The target is an acyltransferase from Pseudoalteromonas luteoviolacea.

Target sequence: MFKNLTRLISYALKFRRVDKSYLTINIGKNIRLYYPEKVQHEGYLHLNDDNFIDARGGVDFGKNVILAPKVCILTYNHDYDNVGWVPYSPKIIMKGVEIGQDCWIGYDSLLLPGTRLGNNTVVAAKSVLKGSYPDNVLIAGNPAKVIKALEKSDDAIQYLIQKFGGIS

Starting binder sequence: MEEREQVVEVDGRRYTLRIRANFDDPDYPSVRLEYSGDERIIINMYLDSDEMVREIREILRSEENRRRFLREILRLLGLIR

Structure prediction before any mutation:
Amino acid sequence: MFKNLTRLISYALKFRRVDKSYLTINIGKNIRLYYPEKVQHEGYLHLNDDNFIDARGGVDFGKNVILAPKVCILTYNHDYDNVGWVPYSPKIIMKGVEIGQDCWIGYDSLLLPGTRLGNNTVVAAKSVLKGSYPDNVLIAGNPAKVIKALEKSDDAIQYLIQKFGGIS
Amino acid sequence: MEEREQVVEVDGRRYTLRIRANFDDPDYPSVRLEYSGDERIIINMYLDSDEMVREIREILRSEENRRRFLREILRLLGLIR
Repeated sequence: MFKNLTRLISYALKFRRVDKSYLTINIGKNIRLYYPEKVQHEGYLHLNDDNFIDARGGVDFGKNVILAPKVCILTYNHDYDNVGWVPYSPKIIMKGVEIGQDCWIGYDSLLLPGTRLGNNTVVAAKSVLKGSYPDNVLIAGNPAKVIKALEKSDDAIQYLIQKFGGIS
Repeated sequence: MEEREQVVEVDGRRYTLRIRANFDDPDYPSVRLEYSGDERIIINMYLDSDEMVREIREILRSEENRRRFLREILRLLGLIR
């Protein structure tokens, strides 16, 4: 009966929820999300306009993660280095993406298969990430590099997502 | 902003859906869905199409439609057939 609504909310309902006591999910416009059953999150998640997520290799979100618009997450590649095939073999190579808690991924950034982000990490706009990055850093560029450490006061720590994700 | 609450009972278990819709800006219609039952799930979303806006408006206007929608949510969660 409500096909358009149920298709869209099915993404949120299919995510694996590590903490079942309370979950808030924000969904922007024009989200493209494949294999939602292979997405896991630990509470509050903000998917913004034009996010593209192919989760066939798995995507793990920590708590309080914000994706800015046009963020793309890929968890697979083709087997292009196979001498017997052109342009690539039928084999799919899967590597999951892991994003720690309290991360903000900037506008139009690309997370390549196997990317691992630590906690409290900010990714600048139009960054291309591959490999592992530590906690508490600003990351930028293509290829993305650690730009600086982020230092937050314990007294000043406020969770934007918790404010907008509100409990009743 | 419009708000509705719907309750459905299935096999002695009570399920609640609270719906808050905002149509003030026609370029950015939105809805907040608060499901409570075996777990609590909150979904905030923009409505991407005229069809989704129409579906929300039908849900807001009719208790029968709200009951059907909540039952679809329960089916997606695997709680009913």

All structures and binding effects here are computed predictions, not measurements.

## Design 1

Binder loop residue Glu39 forms a salt bridge with target Arg17. Does glutamine in its place make a weaker or stronger partner?

Prediction: Stronger, it appears, and this becomes the parent sequence. Gln39 hydrogen-bonds to target Arg17 and rests against Ser21, suggesting that a neutral polar group serves without the charge.

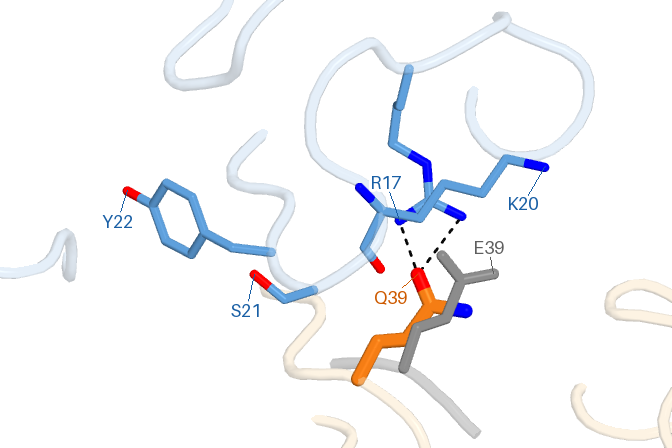
Glutamine (orange) in place of Glu39 (gray), with target Arg17 and Ser21 (blue). In every panel, a dashed line is a polar contact in that particular model; the description keeps to bonds found in a majority of the models.

## Design 2

Leu76, in the binder's second helix, lies against target Thr6, Ser10 and Leu13. Would asparagine there bind better or worse?

Prediction: Worse; modelled binding drops. Asn76 reaches only target Leu13, probably being too polar and compact to cover this helical surface.

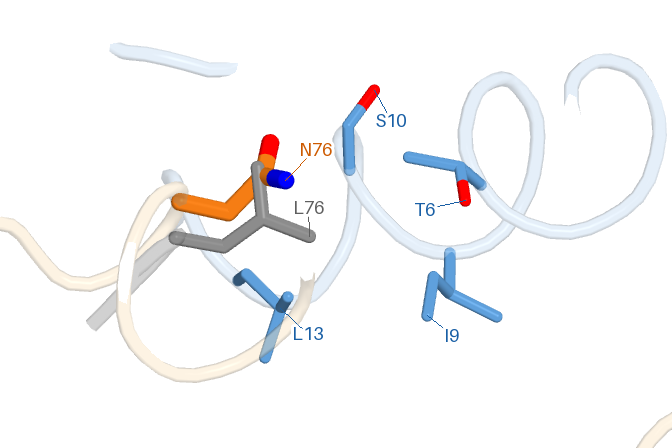
Asparagine in place of Leu76, with target Thr6, Ser10 and Leu13.

## Design 3

What is expected from glutamine in place of Tyr28, asparagine for Glu55, valine for Ile56 and aspartate for Arg68? In the binder's first helix, Glu55 touches target Phe2 and hydrogen-bonds to Asn4 and Leu5, while Ile56 meets Leu5. Tyr28 grazes target Lys29, and Arg68 contacts Phe2.

Prediction: Probably diminished binding. Asn55 keeps only target Phe2, and the other new residues make faint contact. Losing Glu55's hydrogen bonds at the start of the target helix may matter, though no substitution is isolated.

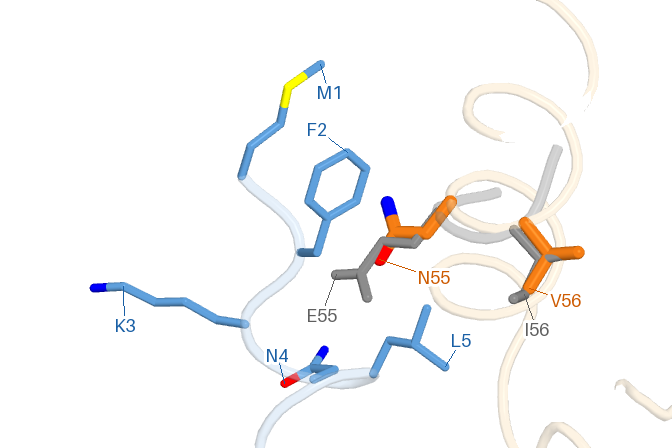
Asparagine for Glu55 and valine for Ile56, with target Phe2, Asn4 and Leu5.

## Design 4

Leu77, in the binder's second helix, touches target Leu13. With tryptophan in its place, how does binding compare with the parent sequence?

Prediction: It binds worse in the model. Trp77 still meets target Leu13, but binder Leu76 loses that contact and Ile43 leaves target Ile9. The large ring may crowd its neighbours.

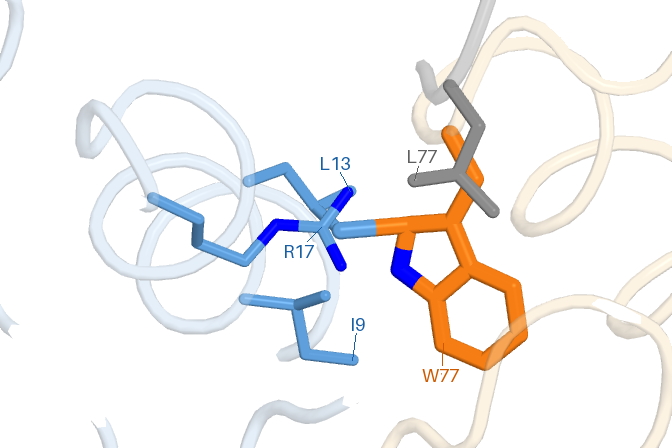
Tryptophan in place of Leu77, with target Ile9 and Leu13.

## Design 5

Would skipping tyrosine in place of Arg40, asparagine for Ile42, histidine for Glu55 and tyrosine for Leu76 mean missing a better binder? Strand residues Arg40 and Ile42 pair with the target backbone at Ser21, Leu23 and Ile25; Glu55 and Leu76 hold the target helix.

Prediction: No; computed binding declines. The strands stay paired and Tyr40 gains target Tyr22, but His55 gives up the bonds to Asn4 and Leu5 for one to Met1, and Tyr76 loses Thr6. Those helix changes are plausible causes, though they are not separated here.

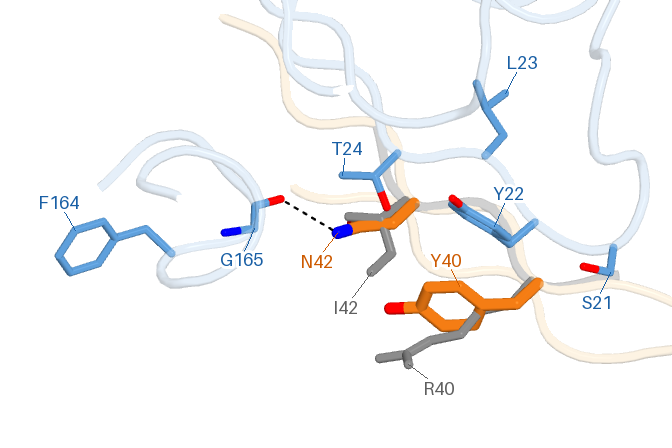
Tyrosine for Arg40 and asparagine for Ile42, with target Tyr22, Leu23 and Thr24.

## Design 6

Glu51, in the binder's first helix, only brushes target Asn4. Does valine in its place make a weaker or stronger partner?

Prediction: Apparently neither. Val51 is just as peripheral, so the parent sequence stays.

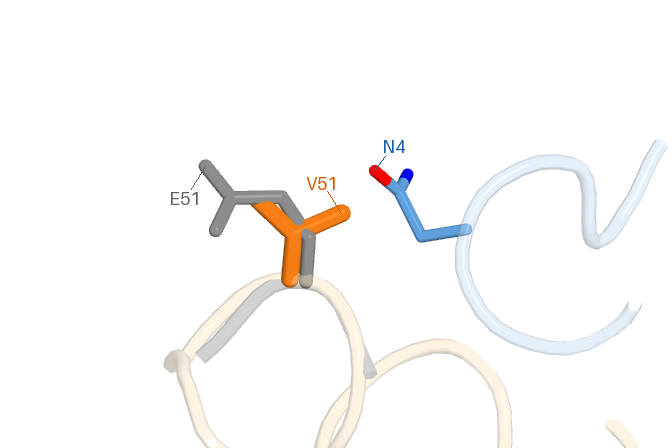
Valine in place of Glu51, with target Asn4.

## Design 7

Should I expect better or worse binding from tyrosine alone in place of Leu76, which covers target Thr6, Ser10 and Leu13?

Prediction: Much worse; modelled binding drops sharply. Tyr76 extends to target Lys14 but leaves Thr6, as does binder Phe69. Alongside the asparagine result, this suggests the site favors leucine's size and nonpolar shape.

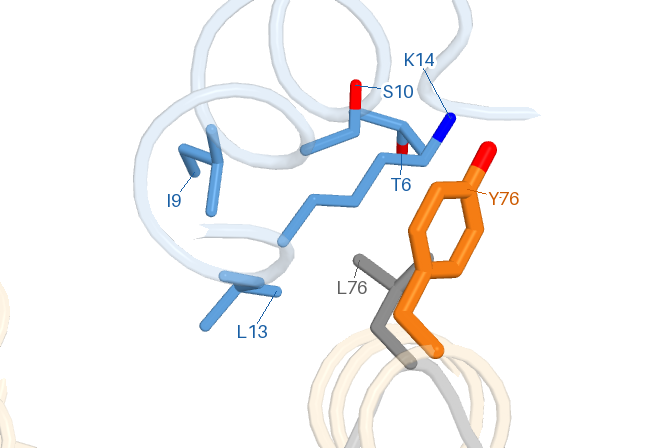
Tyrosine in place of Leu76, with target Thr6, Ser10, Leu13 and Lys14.

## Design 8

Binder strand residue Ile41 nestles against target Leu13 and Leu23. What is the expected outcome of threonine in its place?

Prediction: Probably greatly diminished binding. Thr41 keeps only target Leu13, the binder shifts, and hydrogen bonds to target Arg17 and Ser21 disappear. Isoleucine's hydrophobic bulk likely anchors this end of the strand.

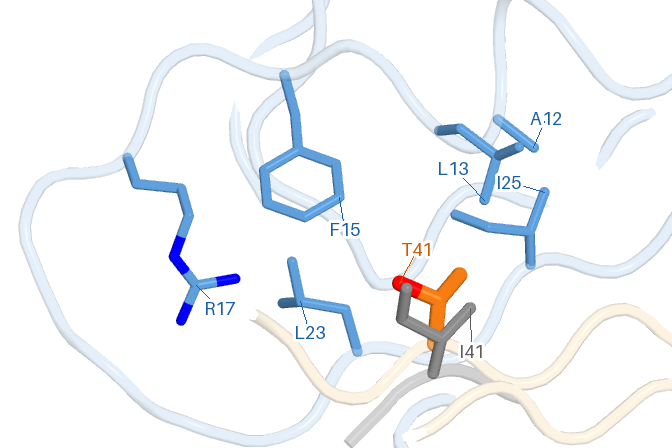
Threonine in place of Ile41, with target Leu13, Arg17 and Leu23.

## Design 9

Binder Ile42 pairs with the backbone of target Leu23 and Ile25 and touches Thr24. With aspartate in its place, how does binding compare?

Prediction: It binds better in the model and becomes the parent sequence. Asp42 keeps the same contacts, so they do not explain the gain. This face of the strand may simply suit a small acidic group.

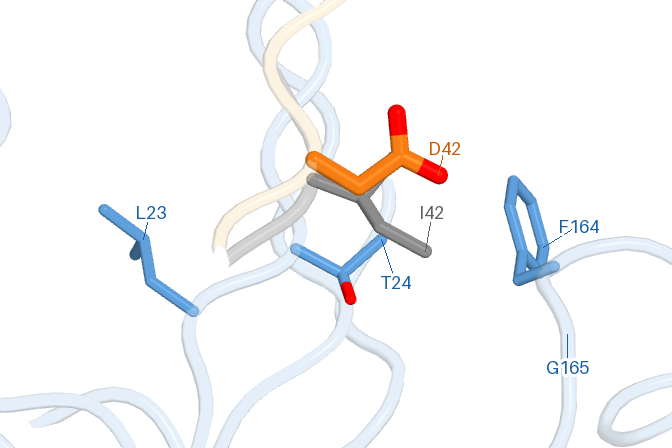
Aspartate in place of Ile42, with target Leu23 and Thr24.

## Design 10

Phe69, in the binder's second helix, covers target Phe2, Leu5, Thr6 and Ile9. Would passing over tryptophan there mean missing a better binder?

Prediction: No, computed binding is about the same, and Phe69 stays. Trp69 retains target Phe2 and Leu5 and hydrogen-bonds to Thr6, which perhaps offsets losing Ile9.

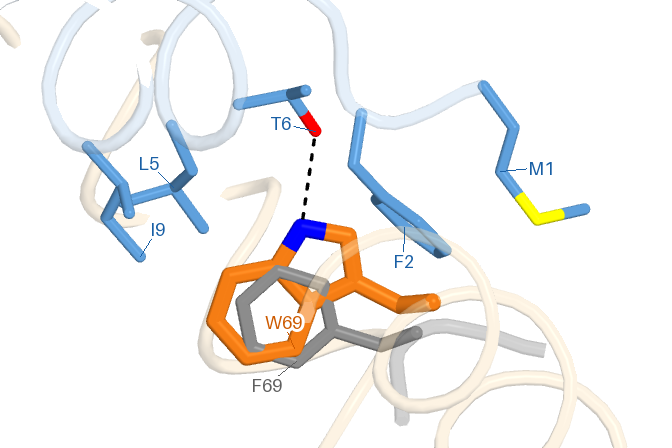
Tryptophan in place of Phe69, with target Phe2, Leu5, Thr6 and Ile9.

## Design 11

Do aspartate in place of Gln39, isoleucine for both Asn44 and Asp48, and leucine for Ile56 make a weaker or stronger partner? These binder residues respectively hydrogen-bond to target Arg17, pair with Ile25 and Ile27, bond to Asn30's backbone, and touch Leu5.

Prediction: Far weaker, it appears. The hydrogen bonds to target Arg17, Ile27 and Asn30 vanish, and Leu56 scarcely reaches Leu5. Both ends of the binder strand seem to loosen, though no single substitution can be blamed.

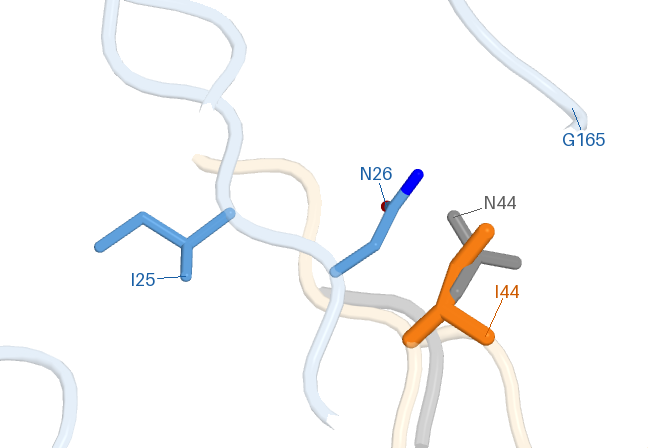
Isoleucine in place of Asn44, with target Ile25 and Asn26.

## Design 12

Binder Asp42 sits against target Thr24 within the strand pairing. Would arginine in its place bind better or worse?

Prediction: Worse; modelled binding drops. Arg42 makes the same contacts, leaving the cause unclear, although a preference for a short, negative side chain would fit.

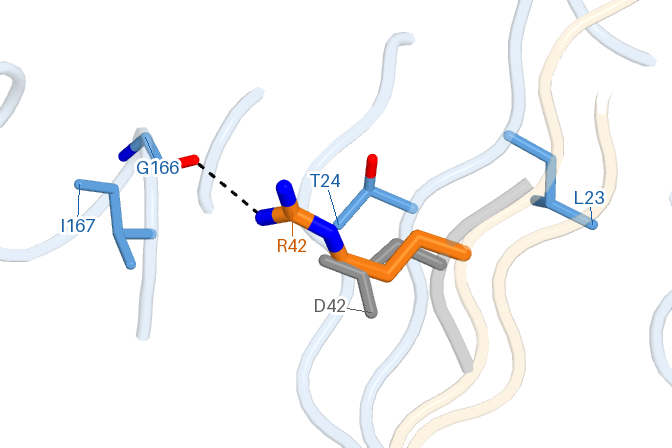
Arginine in place of Asp42, with target Leu23 and Thr24.

## Design 13

What is expected from asparagine in place of both Asp42 and Tyr46, and phenylalanine for both Leu47 and Met52? Binder Asp42 touches target Thr24, Tyr46 lies along Gly28 and Lys29, and Leu47 and Met52 skim the target helix.

Prediction: Probably diminished binding. Asn42 adds a hydrogen bond to target Thr24, Asn46 keeps tyrosine's contacts, Phe47 grazes Lys29, and Phe52 settles against Asn4, Leu5 and Leu8. These contacts do not account for the decline; the lost charge at binder position 42 is one possibility.

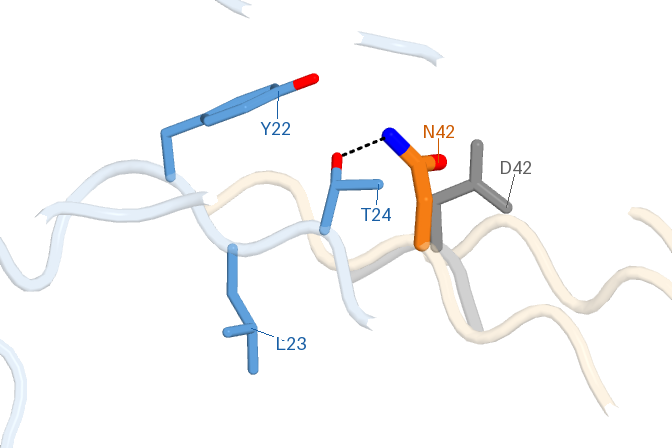
Asparagine in place of Asp42, with target Leu23 and Thr24.

## Design 14

Binder loop residue Tyr28 leans on target Lys29. With lysine in its place, how does binding compare?

Prediction: It binds comparably in the model, and the parent sequence stays. Lys28 finds no lasting target contact, suggesting that the tyrosine contributes little.

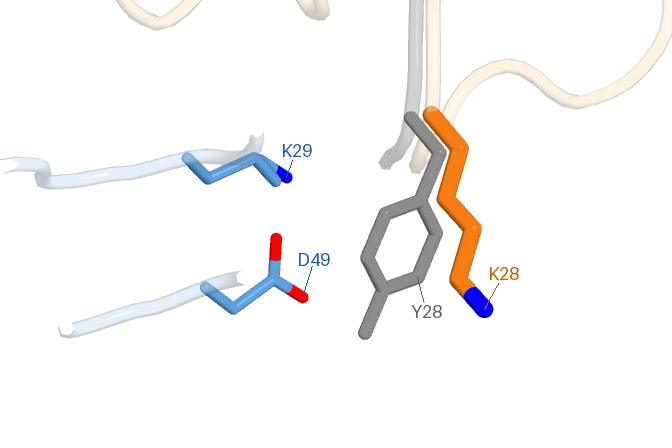
Lysine in place of Tyr28, with target Lys29 and Asp49.

## Design 15

Would omitting aspartate in place of both Gln39 and Asn65, leucine for Ile56 and glutamate for Leu76 mean missing a better binder? Gln39 bonds to target Arg17, Asn65 meets Phe2, Ile56 meets Leu5, and Leu76 now covers Thr6, Ile9 and Ser10.

Prediction: No; computed binding declines steeply. Asp65 keeps target Phe2, but Asp39 loses the Arg17 bond, Leu56 hardly meets Leu5, and Glu76 touches only Leu13. A short residue at 39 and a charged one at 76 may both hurt, but their effects are not separated.

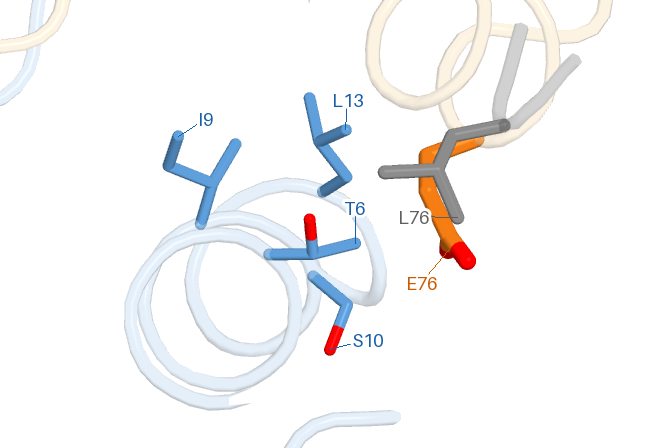
Glutamate in place of Leu76, with target Thr6, Ile9, Ser10 and Leu13.

## Design 16

Glu58, in the binder's first helix, grazes target Met1 and Phe2. Does glutamine in its place make a weaker or stronger partner?

Prediction: Apparently neither, so Glu58 stays. Gln58 only skims target Phe2, and charge seems unimportant here.

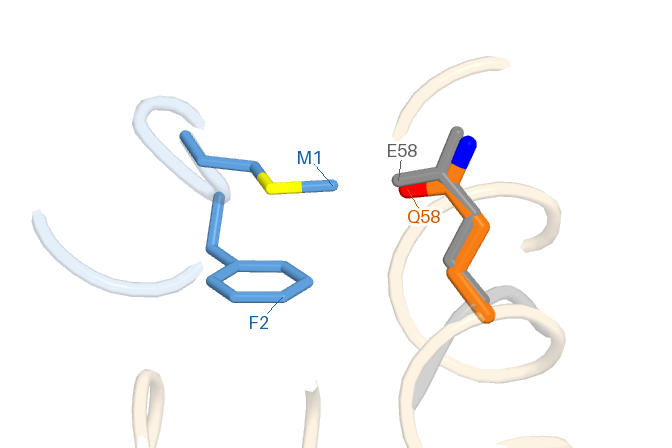
Glutamine in place of Glu58, with target Met1 and Phe2.

## Design 17

Would arginine in place of Tyr28, serine for Asp48, and valine for both Glu58 and Leu77 bind better or worse? Binder Tyr28 and Asp48 touch target Lys29, Asp48 also bonds to Asn30's backbone, Glu58 grazes Phe2, and Leu77 meets Leu13.

Prediction: Better; modelled binding improves, and all four are kept. Arg28 forms a salt bridge with target Asp49, Ser48 preserves the Asn30 bond, Val58 rests on Phe2, and Val77 draws back from Leu13. Binder Arg32, Asp42 and Asn44 also gain target Phe164. Any of these could help; none is isolated.

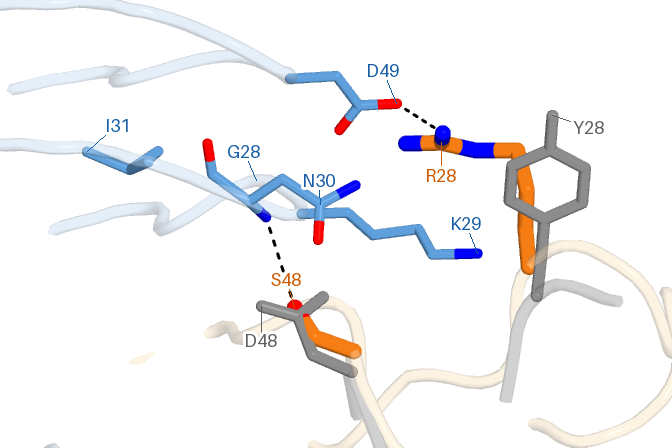
Serine for Asp48 and arginine for Tyr28, with target Lys29, Asn30 and Asp49.

## The resulting binder

Design 17 is the best overall, predicted to bind far better than the start. It carries Arg28, Gln39, Asp42, Ser48, Val58 and Val77.

Final sequence: MEEREQVVEVDGRRYTLRIRANFDDPDRPSVRLEYSGDQRIDINMYLSSDEMVREIRVILRSEENRRRFLREILRLVGLIR

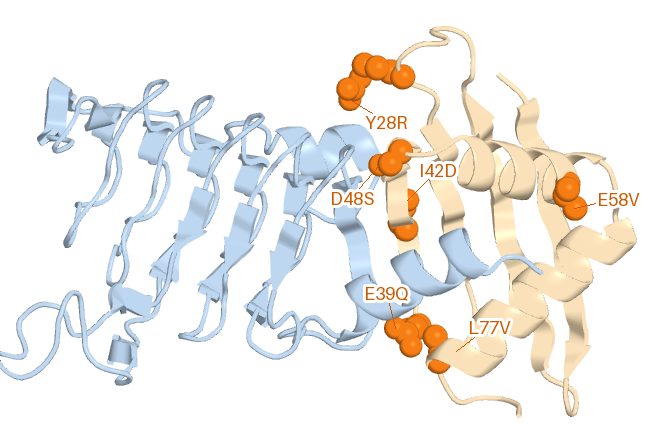
The final complex, with the target pale blue, the binder pale orange and the changed side chains as orange spheres.

## What does this target want from a binder?

The predictions favor a strand, binder residues 40 to 46, paired with the target backbone from Ser21 to Ile27. Hydrophobic Ile41 and Ile43 face target Leu23 and its nonpolar neighbours, position 42 does best with aspartate, and Gln39 bonds to target Arg17.

Against the target's N-terminal helix, they favor an aromatic residue at binder position 69, leucine at 76, and Glu55 bonding to target Asn4 and Leu5. Arg28 and Ser48 supply polar contacts at the edge, though their separate value is unknown, while positions 51 and 58 appear tolerant.

The predictions argue against threonine at binder position 41, arginine at 42, asparagine or tyrosine at 76, and tryptophan at 77. Less certainly, they disfavor aspartate at 39 and replacing Glu55.